Interviewer: The target is a DUF4019 domain-containing protein from Novosphingobium.

Target sequence: MLAGCGVKESIEDASAQVDQFHAALDAGDWQAVWKRADPELRKATRREQFGRLLKAVHRKLGNVQSSRQVGWNANATTGGSFVTLTMQTTFEKGVGTEQFVYRKGDGGKLMLVGYDIQSQDMMLN

Starting minibinder sequence: GAPFPPYLFRDSDDPRAVYREMERLYAASGRYYVELEPDRDRDRREYHINIYRRDPAGRLTPFSGFPVPA

Co-folded model of the target and the binder:
């Protein structure tokens, strides 16, 4: 069957994970995000650094008001299957472009491997 | 690698024109397949461009995609 059916499910699953990320961010609960993340995120990023980033996003930009997917990328390697979502997100105090990298874990569950945000408003606030 | 850059849309952009541009960019080599998928629920009023990589055996795997406003 067409590979597009499988990727659409993965993109929908990743979008649901983004919604959970944003809810945790708004609640100030970056530790829940850290705990649920793929071990590779925890190997590549210090816990304090990750917490400071998410706290800064929430402090400088406020709560998420809306988020729109503007692109996705899938990459299958010998090191795993990855899905990247690029989101344009409107916050109370500005806008940002977020990238979420998920790896497909055991049982097909998507787990966060990376998070980045670019926002002029975050730099100014 | 770097994610597929976001496509910047004007209000008057035609999804089929965007699709043809993506075909020129990706499909000419034979290593990619580009699909224009309509929004089935119509709430978002948009199409989706889906791009697949084609291996030498002809098998398709997902590569990238983005929405195009209708």
């Amino acid at each position: 069957m067409l590979a597009g059916c499988g990727v659409k499910e993965s993109i929908e699953d990743a979008s649901a994970q983004v919604d959970q990320f944003h809810a945790a961010l708004d609640a100030g609960d970056w530790q829940a995000v850290w705990k649920r993340a793929d071990p590779e995120l925890r190997k590549a990023t210090r816990r304090e650094q990750f917490g400071r980033l998410l706290k800064a996003v929430h402090r400088k930009l406020g709560n998420v008001q809306s988020s729109r997917q503007v692109g996705w990328n899938a990459n299958a390697t010998t090191g795993g299957s990855f899905v990247t979502l690029t989101m344009q997100t409107t916050f109370e105090k500005g806008v940002g472009t977020e990238q979420f990298v998920y790896r497909k874990g055991d049982g097909g569950k998507l787990m966060l491997v990376g998070y980045d945000i670019q926002s002029q408003d975050m730099m100014l606030n | 690698g770097a994610p597929f850059p976001p496509y910047l849309f004007r209000d008057s952009d035609d999804p089929r024109a965007v699709y043809r541009e993506m075909e020129r960019l990706y499909a000419a080599s034979g290593r990619y397949y580009v699909e224009l998928e309509p929004d089935r629920d119509r709430d978002r009023r948009e199409y989706h461009i889906n791009i697949y990589r084609r291996d030498p055996a002809g098998r398709l795997t997902p590569f990238s995609g983005f929405p195009v406003p209708a």

Designer: All the structures and binding changes here come from computational prediction, not measurement.

Interviewer: Is it correct to say that the binder mutant Ser64Asp/Phe66Trp outperforms the starting design?

Designer: No, it is predicted to underperform. Both positions lie in the binder's third strand, where Ser64 hydrogen-bonds to the backbone of target Trp72 and Phe66 grazes target Val70, Gly71 and Trp72. The mutant has no reliable bound pose. A charge beside the target backbone or a bulkier ring could be responsible, but the pair can't be separated. The starting design remains the incumbent, our best so far.

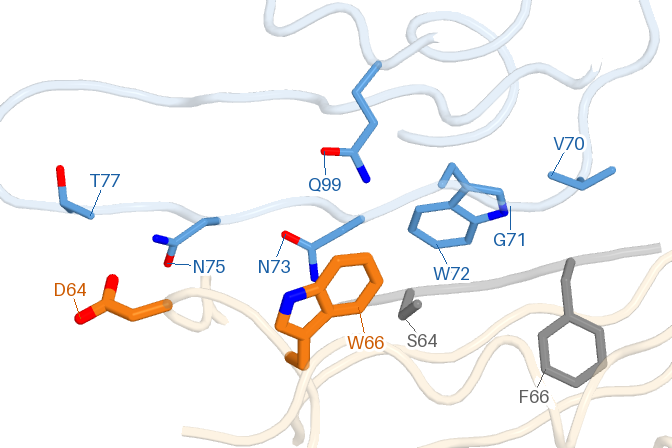
Ser64Asp/Phe66Trp overlaid on the earlier pose near target Val70 to Asn73, with old side chains gray, new ones orange and target residues blue. Dashes in these pictures mark polar contacts in a single prediction; only those that persist from model to model count as bonds in the text.

Interviewer: Would Phe63Leu likely compromise the binder's hold?

Designer: Yes, the predicted hold weakens, and no convincing pose remains. Phe63, in the same strand, hydrogen-bonds through its backbone to target Asn73 and Ala74. Leucine has the same backbone atoms, so those contacts don't explain the loss. Perhaps the ring helps hold the strand in position.

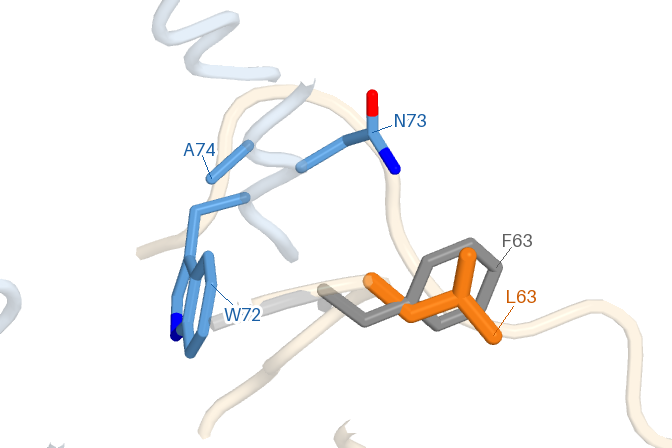
Phe63Leu overlaid on the earlier pose beside target Trp72, Asn73 and Ala74.

Interviewer: Can you tell me whether Gly65Phe improves or worsens binding?

Designer: It worsens predicted binding. Binder Gly65 makes a backbone-to-backbone hydrogen bond with target Trp72, the kind that pairs neighboring strands. With phenylalanine, the binder can't be placed with confidence. My inference is that a side chain disturbs this close approach.

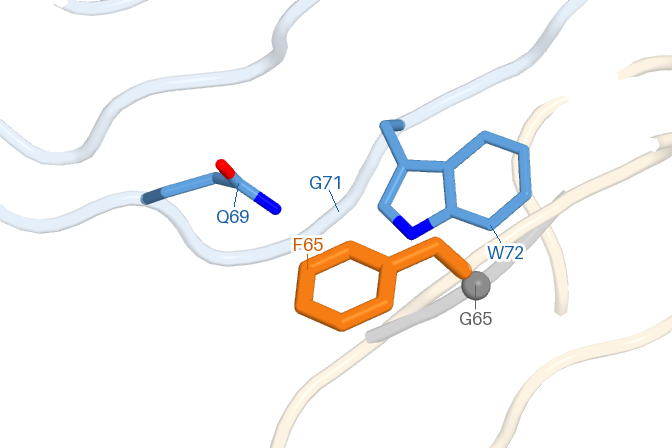
Gly65Phe overlaid on the earlier pose near target Gln69, Gly71 and Trp72.

Interviewer: Would Ser64Met outcompete the incumbent for the target?

Designer: Plausibly not; they look evenly matched in the prediction. Methionine gives up serine's hydrogen bond to target Trp72 and rests against target Asn73 instead. Binder Pro5 gains contact with target Gly71, and binder Glu46 forms a salt bridge with target Arg68. Meanwhile, binder Glu37 loses its salt bridge to target Lys8, and binder Tyr52 leaves target Gly4. The exchanges seem to cancel, and the incumbent stays.

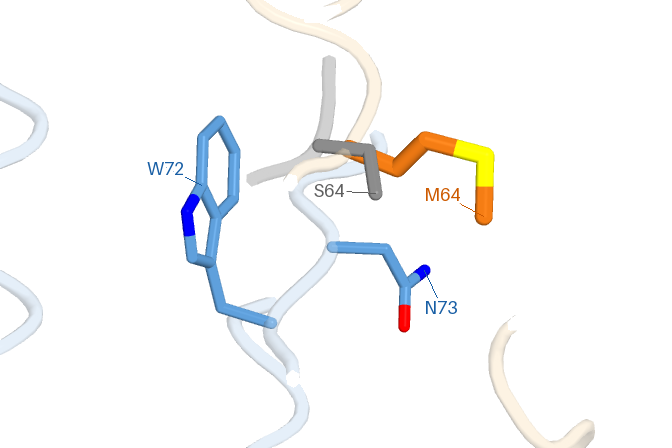
Ser64Met beside target Trp72 and Asn73.

Interviewer: Is Tyr52Arg/Phe63Arg a poorer binder than the incumbent?

Designer: Yes, it is predicted to be poorer, with no dependable pose. Tyr52, in the binder's second strand, lies against Gly4 in a target helix, while Phe63 bonds to the target strand. Trading both rings for flexible, charged chains may remove support for the binder's sheet, though either mutation could account for the result.

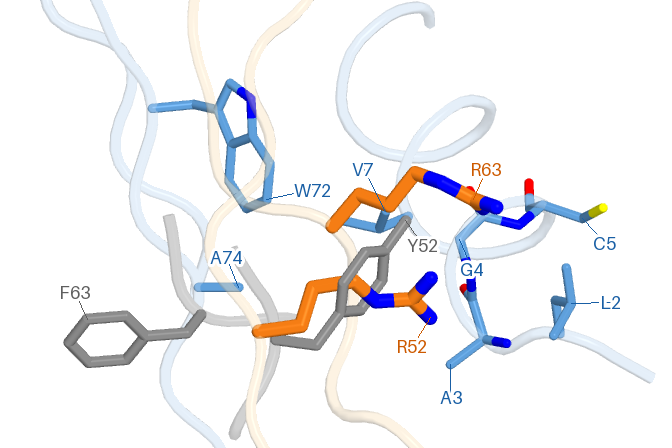
Tyr52Arg/Phe63Arg overlaid on the earlier pose near target Gly4, Val7, Trp72 and Ala74.

Interviewer: Does Tyr19Phe/Pro67Val make the binder stick better?

Designer: No, predicted binding stays roughly where it was. Position 19, in the binder's helix, has no lasting target contact either way. In the third strand, Val67 keeps proline's packing against target Val70 and adds a backbone hydrogen bond to it. The binder shifts, bringing its Arg44 and Glu46 to target Arg68 and its Phe63 to target Asn75, but losing its contacts with target Lys8 and Gly4. Neither mutation is kept.

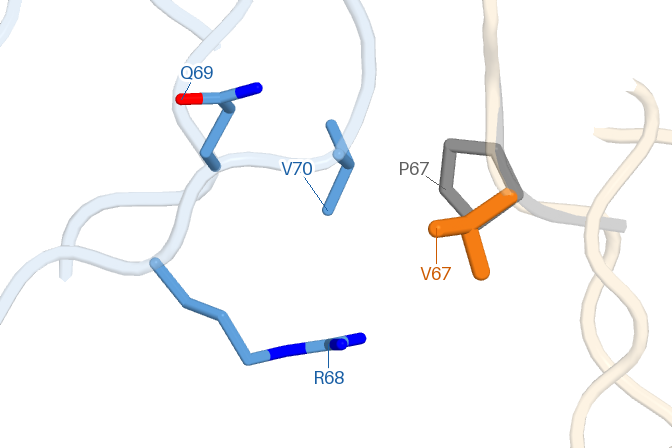
Pro67Val near target Arg68, Gln69 and Val70, with the old binder overlaid on the new pose.

Interviewer: Is it correct that Gly65Ala outperforms the incumbent?

Designer: No, it underperforms in the prediction. Where glycine pairs with the backbone of target Trp72, even an added methyl group leaves no trustworthy pose. This suggests that the position needs glycine's small size or its backbone freedom.

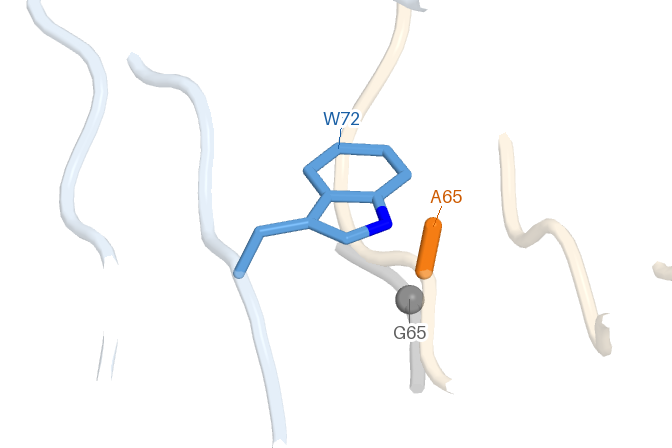
Gly65Ala overlaid on the earlier pose beside target Trp72.

Interviewer: Would Leu60Ala/Phe63Tyr likely compromise the hold?

Designer: Yes, the hold is expected to weaken, and the pose becomes uncertain. Leu60, in the binder's third strand, only brushes target Ala3, and alanine shortens it. Tyrosine keeps the ring at 63, by target Asn73 and Ala74, but adds a polar hydroxyl. The contacts don't reveal which change matters.

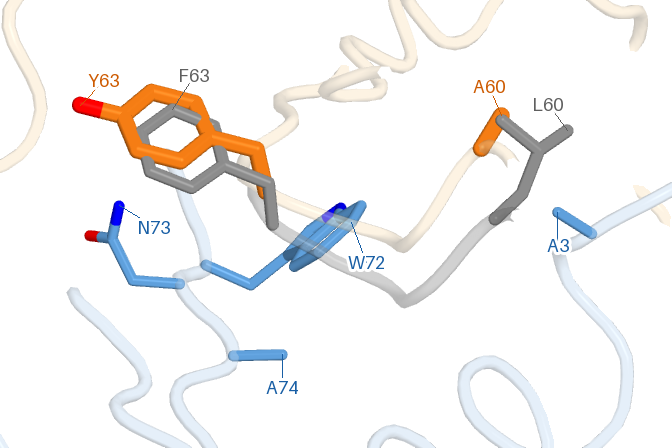
Leu60Ala/Phe63Tyr near target Ala3, Trp72, Asn73 and Ala74.

Interviewer: Does Arg44Trp/Pro67Asp improve or worsen binding?

Designer: It worsens predicted binding, leaving no credible pose. Arg44 sits in a binder loop with no regular target contact in the incumbent, whereas Pro67 rests on target Val70. Aspartate would be a poor partner for that hydrophobic side chain, although the tryptophan may also contribute.

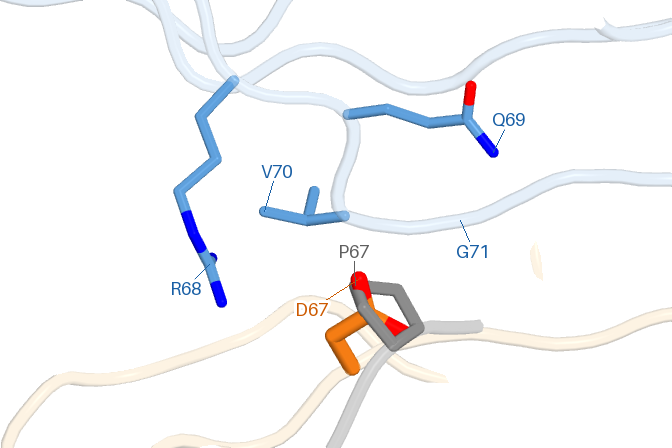
Pro67Asp beside target Arg68, Gln69, Val70 and Gly71.

Interviewer: Would Arg40Phe/Pro67Leu outcompete the incumbent?

Designer: Yes, it is predicted to, and it becomes the new incumbent. Binder loop residue Arg40 lies close to the likewise positive target Lys8; phenylalanine removes that pairing and makes no lasting contact itself. Leu67 packs against target Val70 and adds a backbone hydrogen bond, having the amide hydrogen that proline lacks.

The pose shifts, with the same gains at target Arg68 and Asn75 and losses at Lys8 and Gly4 as in Tyr19Phe/Pro67Val. Since that mutant only ties, the advantage may come from leucine's longer reach, reduced repulsion, or both.

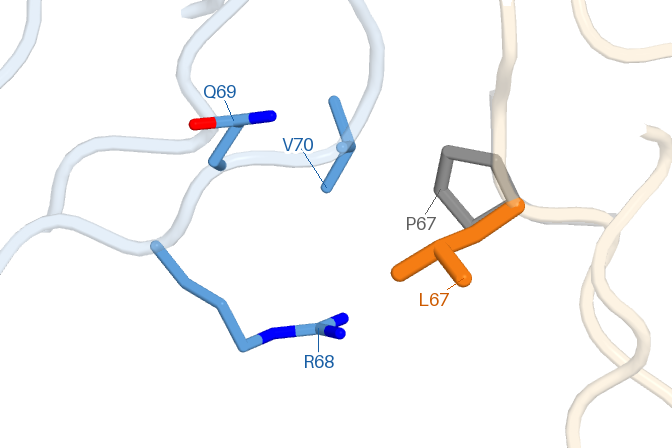
Pro67Leu near target Arg68, Gln69 and Val70, with the old binder overlaid on the new pose.

Interviewer: Is Tyr7Phe a poorer binder than this incumbent?

Designer: No, the two are predicted to be equivalent. Tyr7, in the binder's N-terminal loop, grazes target Thr86 and Gln99. Without the hydroxyl, the ring settles against target Val70, Gly71 and Thr86, but the extra packing brings no clear benefit. Tyrosine stays.

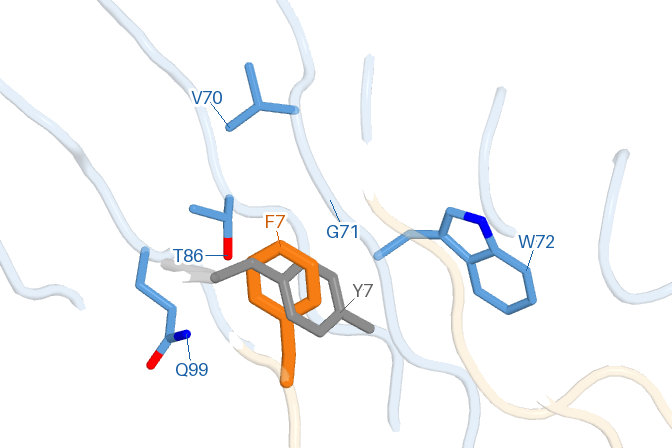
Tyr7Phe near target Val70, Gly71, Trp72, Thr86 and Gln99, with the old binder overlaid on the new pose.

Interviewer: Does Gly1Met/Leu67Val make the binder stick better?

Designer: No, it makes predicted binding worse. Neither residue at the binder's N-terminus holds onto the target. Val67 still touches target Val70 but loses the backbone hydrogen bond, while binder Arg44 and Phe63 lose their packing against target Arg68 and Asn75. Valine does make that bond in Tyr19Phe/Pro67Val, so leucine may simply seat the strand better in this setting. An effect of Met1 can't be excluded.

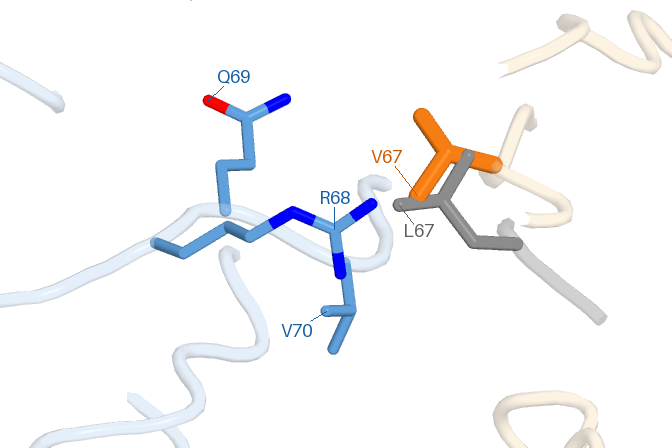
Leu67Val beside target Arg68, Gln69 and Val70.

Interviewer: Is it correct that Pro5Thr/Arg44Gln outperforms the incumbent?

Designer: No, the prediction has it underperforming. Both are binder loop positions. Pro5 brushes target Gln99, and Arg44 packs against target Arg68 despite their matching charges. Neither replacement keeps a stable target contact. Lost packing or a floppier loop without proline may outweigh the relief from repulsion.

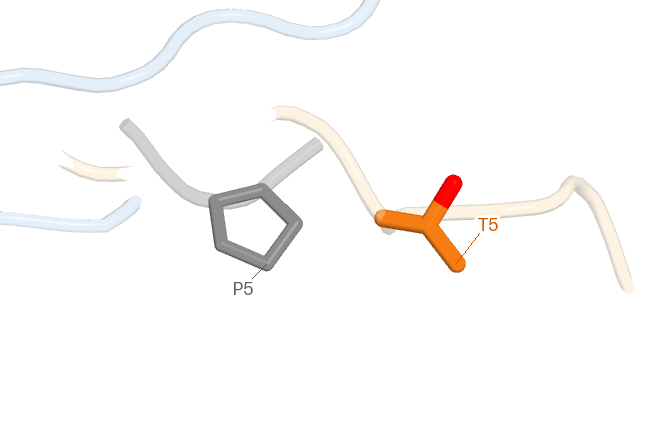
Pro5Thr, with the old binder overlaid on the new pose and no target residue near enough to draw.

Interviewer: Would Phe66Ile likely compromise the hold?

Designer: That's unlikely; the hold is predicted to tighten, and this mutant becomes the incumbent. Like phenylalanine, isoleucine only skims target Val70 and Gly71, but the binder repositions. Its Leu67 now also packs against target Gln69, and its Pro69 against target Arg68. Binder Arg44 leaves Arg68, ending both the packing and the like-charge pairing, and binder Phe63 leaves target Asn75. Beta-branched isoleucine favors strands, so I infer that it helps by positioning its neighbors.

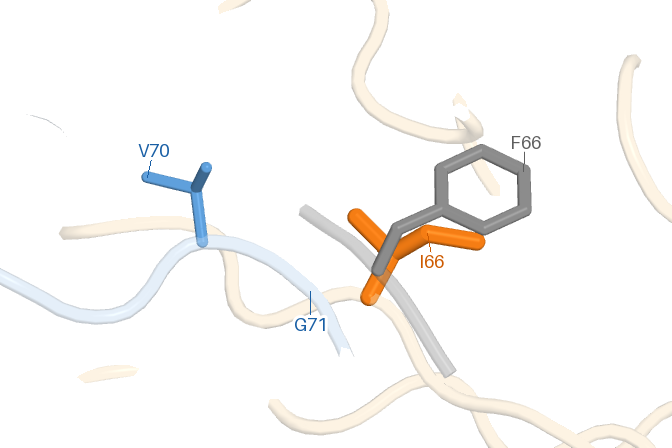
Phe66Ile beside target Val70 and Gly71.

Interviewer: Does Tyr7Glu/Gly65Glu improve or worsen binding?

Designer: It greatly worsens predicted binding. Glu7 loses tyrosine's packing against target Thr86. Glu65 keeps the backbone bond to target Trp72 and even adds packing and another hydrogen bond there, but the pose shifts and binder Pro62 loses contact with Trp72. More contacts at one residue need not mean a better interface. The result fits a preference for glycine at 65, though losing the ring at 7 may matter too.

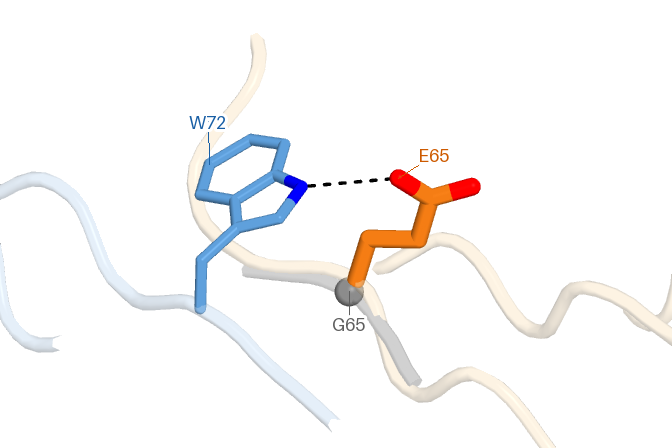
Gly65Glu beside target Trp72.

Interviewer: Would Phe4Pro/Phe63Trp outcompete the incumbent?

Designer: Yes, plausibly it would, and the prediction makes it the new incumbent. In the binder's N-terminal loop, Pro4 gives up phenylalanine's packing against target Gln99 and just grazes target Asn73. Trp63 preserves the backbone hydrogen bonds to target Asn73 and Ala74 as the pose shifts. These contacts don't explain the gain. Proline may stiffen the loop, or the larger ring may brace the strand, but neither mutation is tested alone.

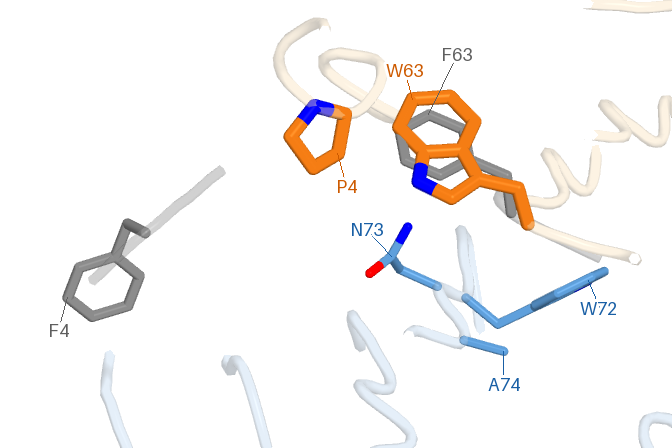
Phe4Pro/Phe63Trp near target Trp72, Asn73 and Ala74, with the old binder overlaid on the new pose.

Interviewer: Is Thr61Glu a poorer binder than the incumbent?

Designer: Yes, it is predicted to be far poorer. Position 61, in the third strand, has no persistent target contact with either residue. Yet the binder moves, and its Tyr7 loses packing against target Val70 and Gly71 and a hydrogen bond to the Trp72 backbone. A new salt bridge from binder Asp11 to target Arg68 doesn't compensate. Threonine suits strands well, so it may support the binding geometry indirectly.

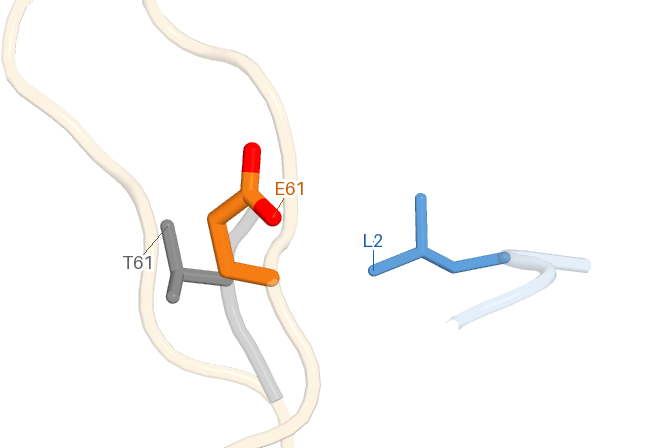
Thr61Glu near target Leu2.

Interviewer: Does His48Ala/Thr61Glu make the binder stick better?

Designer: No, predicted binding is far worse, and no reliable pose emerges. His48, in the binder's second strand, has no steady contact with the target, and neither does Thr61. Since Thr61Glu alone causes a large drop, alanine's own effect is unclear, but it offers no rescue.

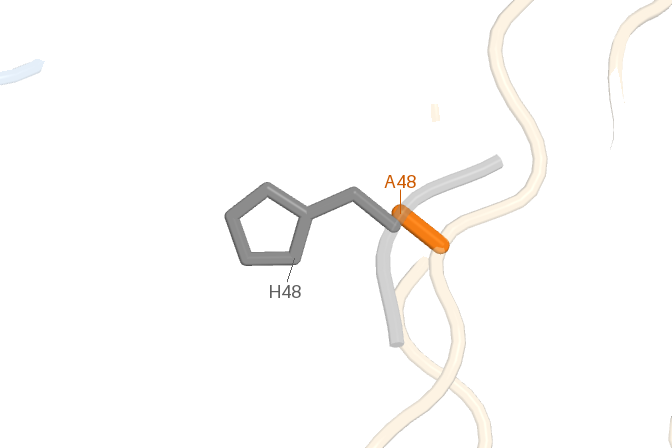
His48Ala, with no target residue near enough to draw.

Interviewer: Is it correct that Asp39Ser/Thr61Glu outperforms the incumbent?

Designer: No, it is predicted to underperform by a wide margin. Serine removes a negative charge from a binder loop, but neither position engages the target consistently, before or after. The contacts offer no explanation, and the likeliest cause is again Thr61Glu.

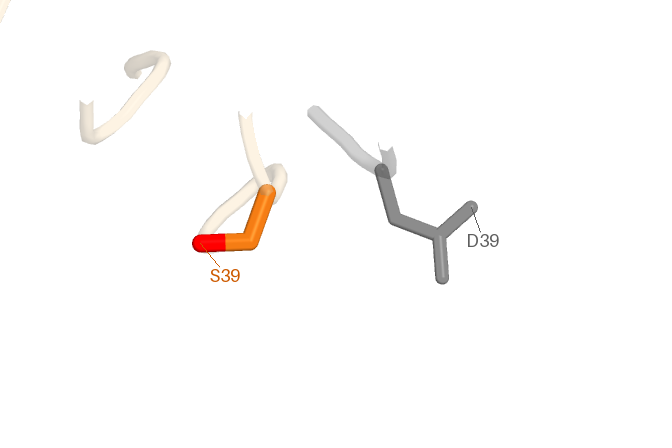
Asp39Ser, with the old binder overlaid on the new pose and no target residue near enough to draw.

Interviewer: Which design comes out best overall?

Designer: The one carrying Phe4Pro/Arg40Phe/Phe63Trp/Phe66Ile/Pro67Leu. It is predicted to bind far better than the starting design, with a confidently modelled interface.

Its sequence is: GAPPPPYLFRDSDDPRAVYREMERLYAASGRYYVELEPDFDRDRREYHINIYRRDPAGRLTPWSGILVPA

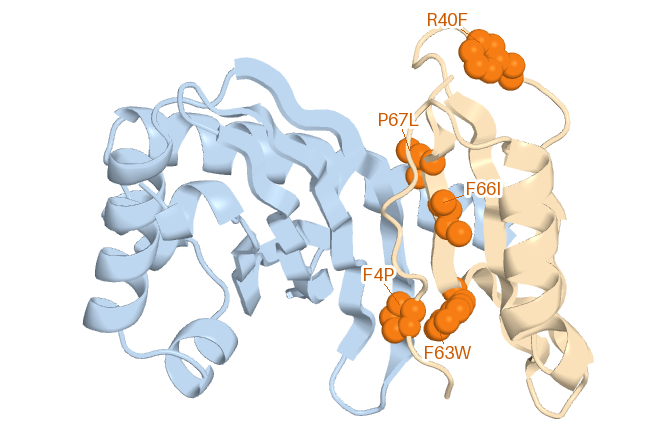
The final complex, with the target pale blue, the binder pale orange and side chains that differ from the start as orange spheres.

Interviewer: What does this target want from a binder?

Designer: The predictions favor a strand that pairs with the target's strand from Arg68 to Ala74. Binder Trp63, Gly65 and Leu67 supply the backbone hydrogen bonds. The best designs have phenylalanine or tryptophan at 63, glycine at 65, strand-friendly isoleucine at 66, and hydrophobic leucine at 67 against target Gln69 and Val70. Ser64 hydrogen-bonds to the target's Trp72 backbone, though methionine does about as well in the starting design.

Around that strand, binder Pro62 rests on target Ala3 and Val7, and binder Pro69 on target Arg68. An aromatic ring at binder position 7 covers target Val70, Gly71 and Thr86, with Tyr7 also bonding to the Trp72 backbone.

The predictions disfavor any tested side chain at 65, leucine at 63, and glutamate at 61, even though that position makes no steady target contact. Mutants with new charges at 63, 64 or 67 also fare worse, though each carries a second mutation. Overall, they favor uncharged residues that keep the pairing strand in place.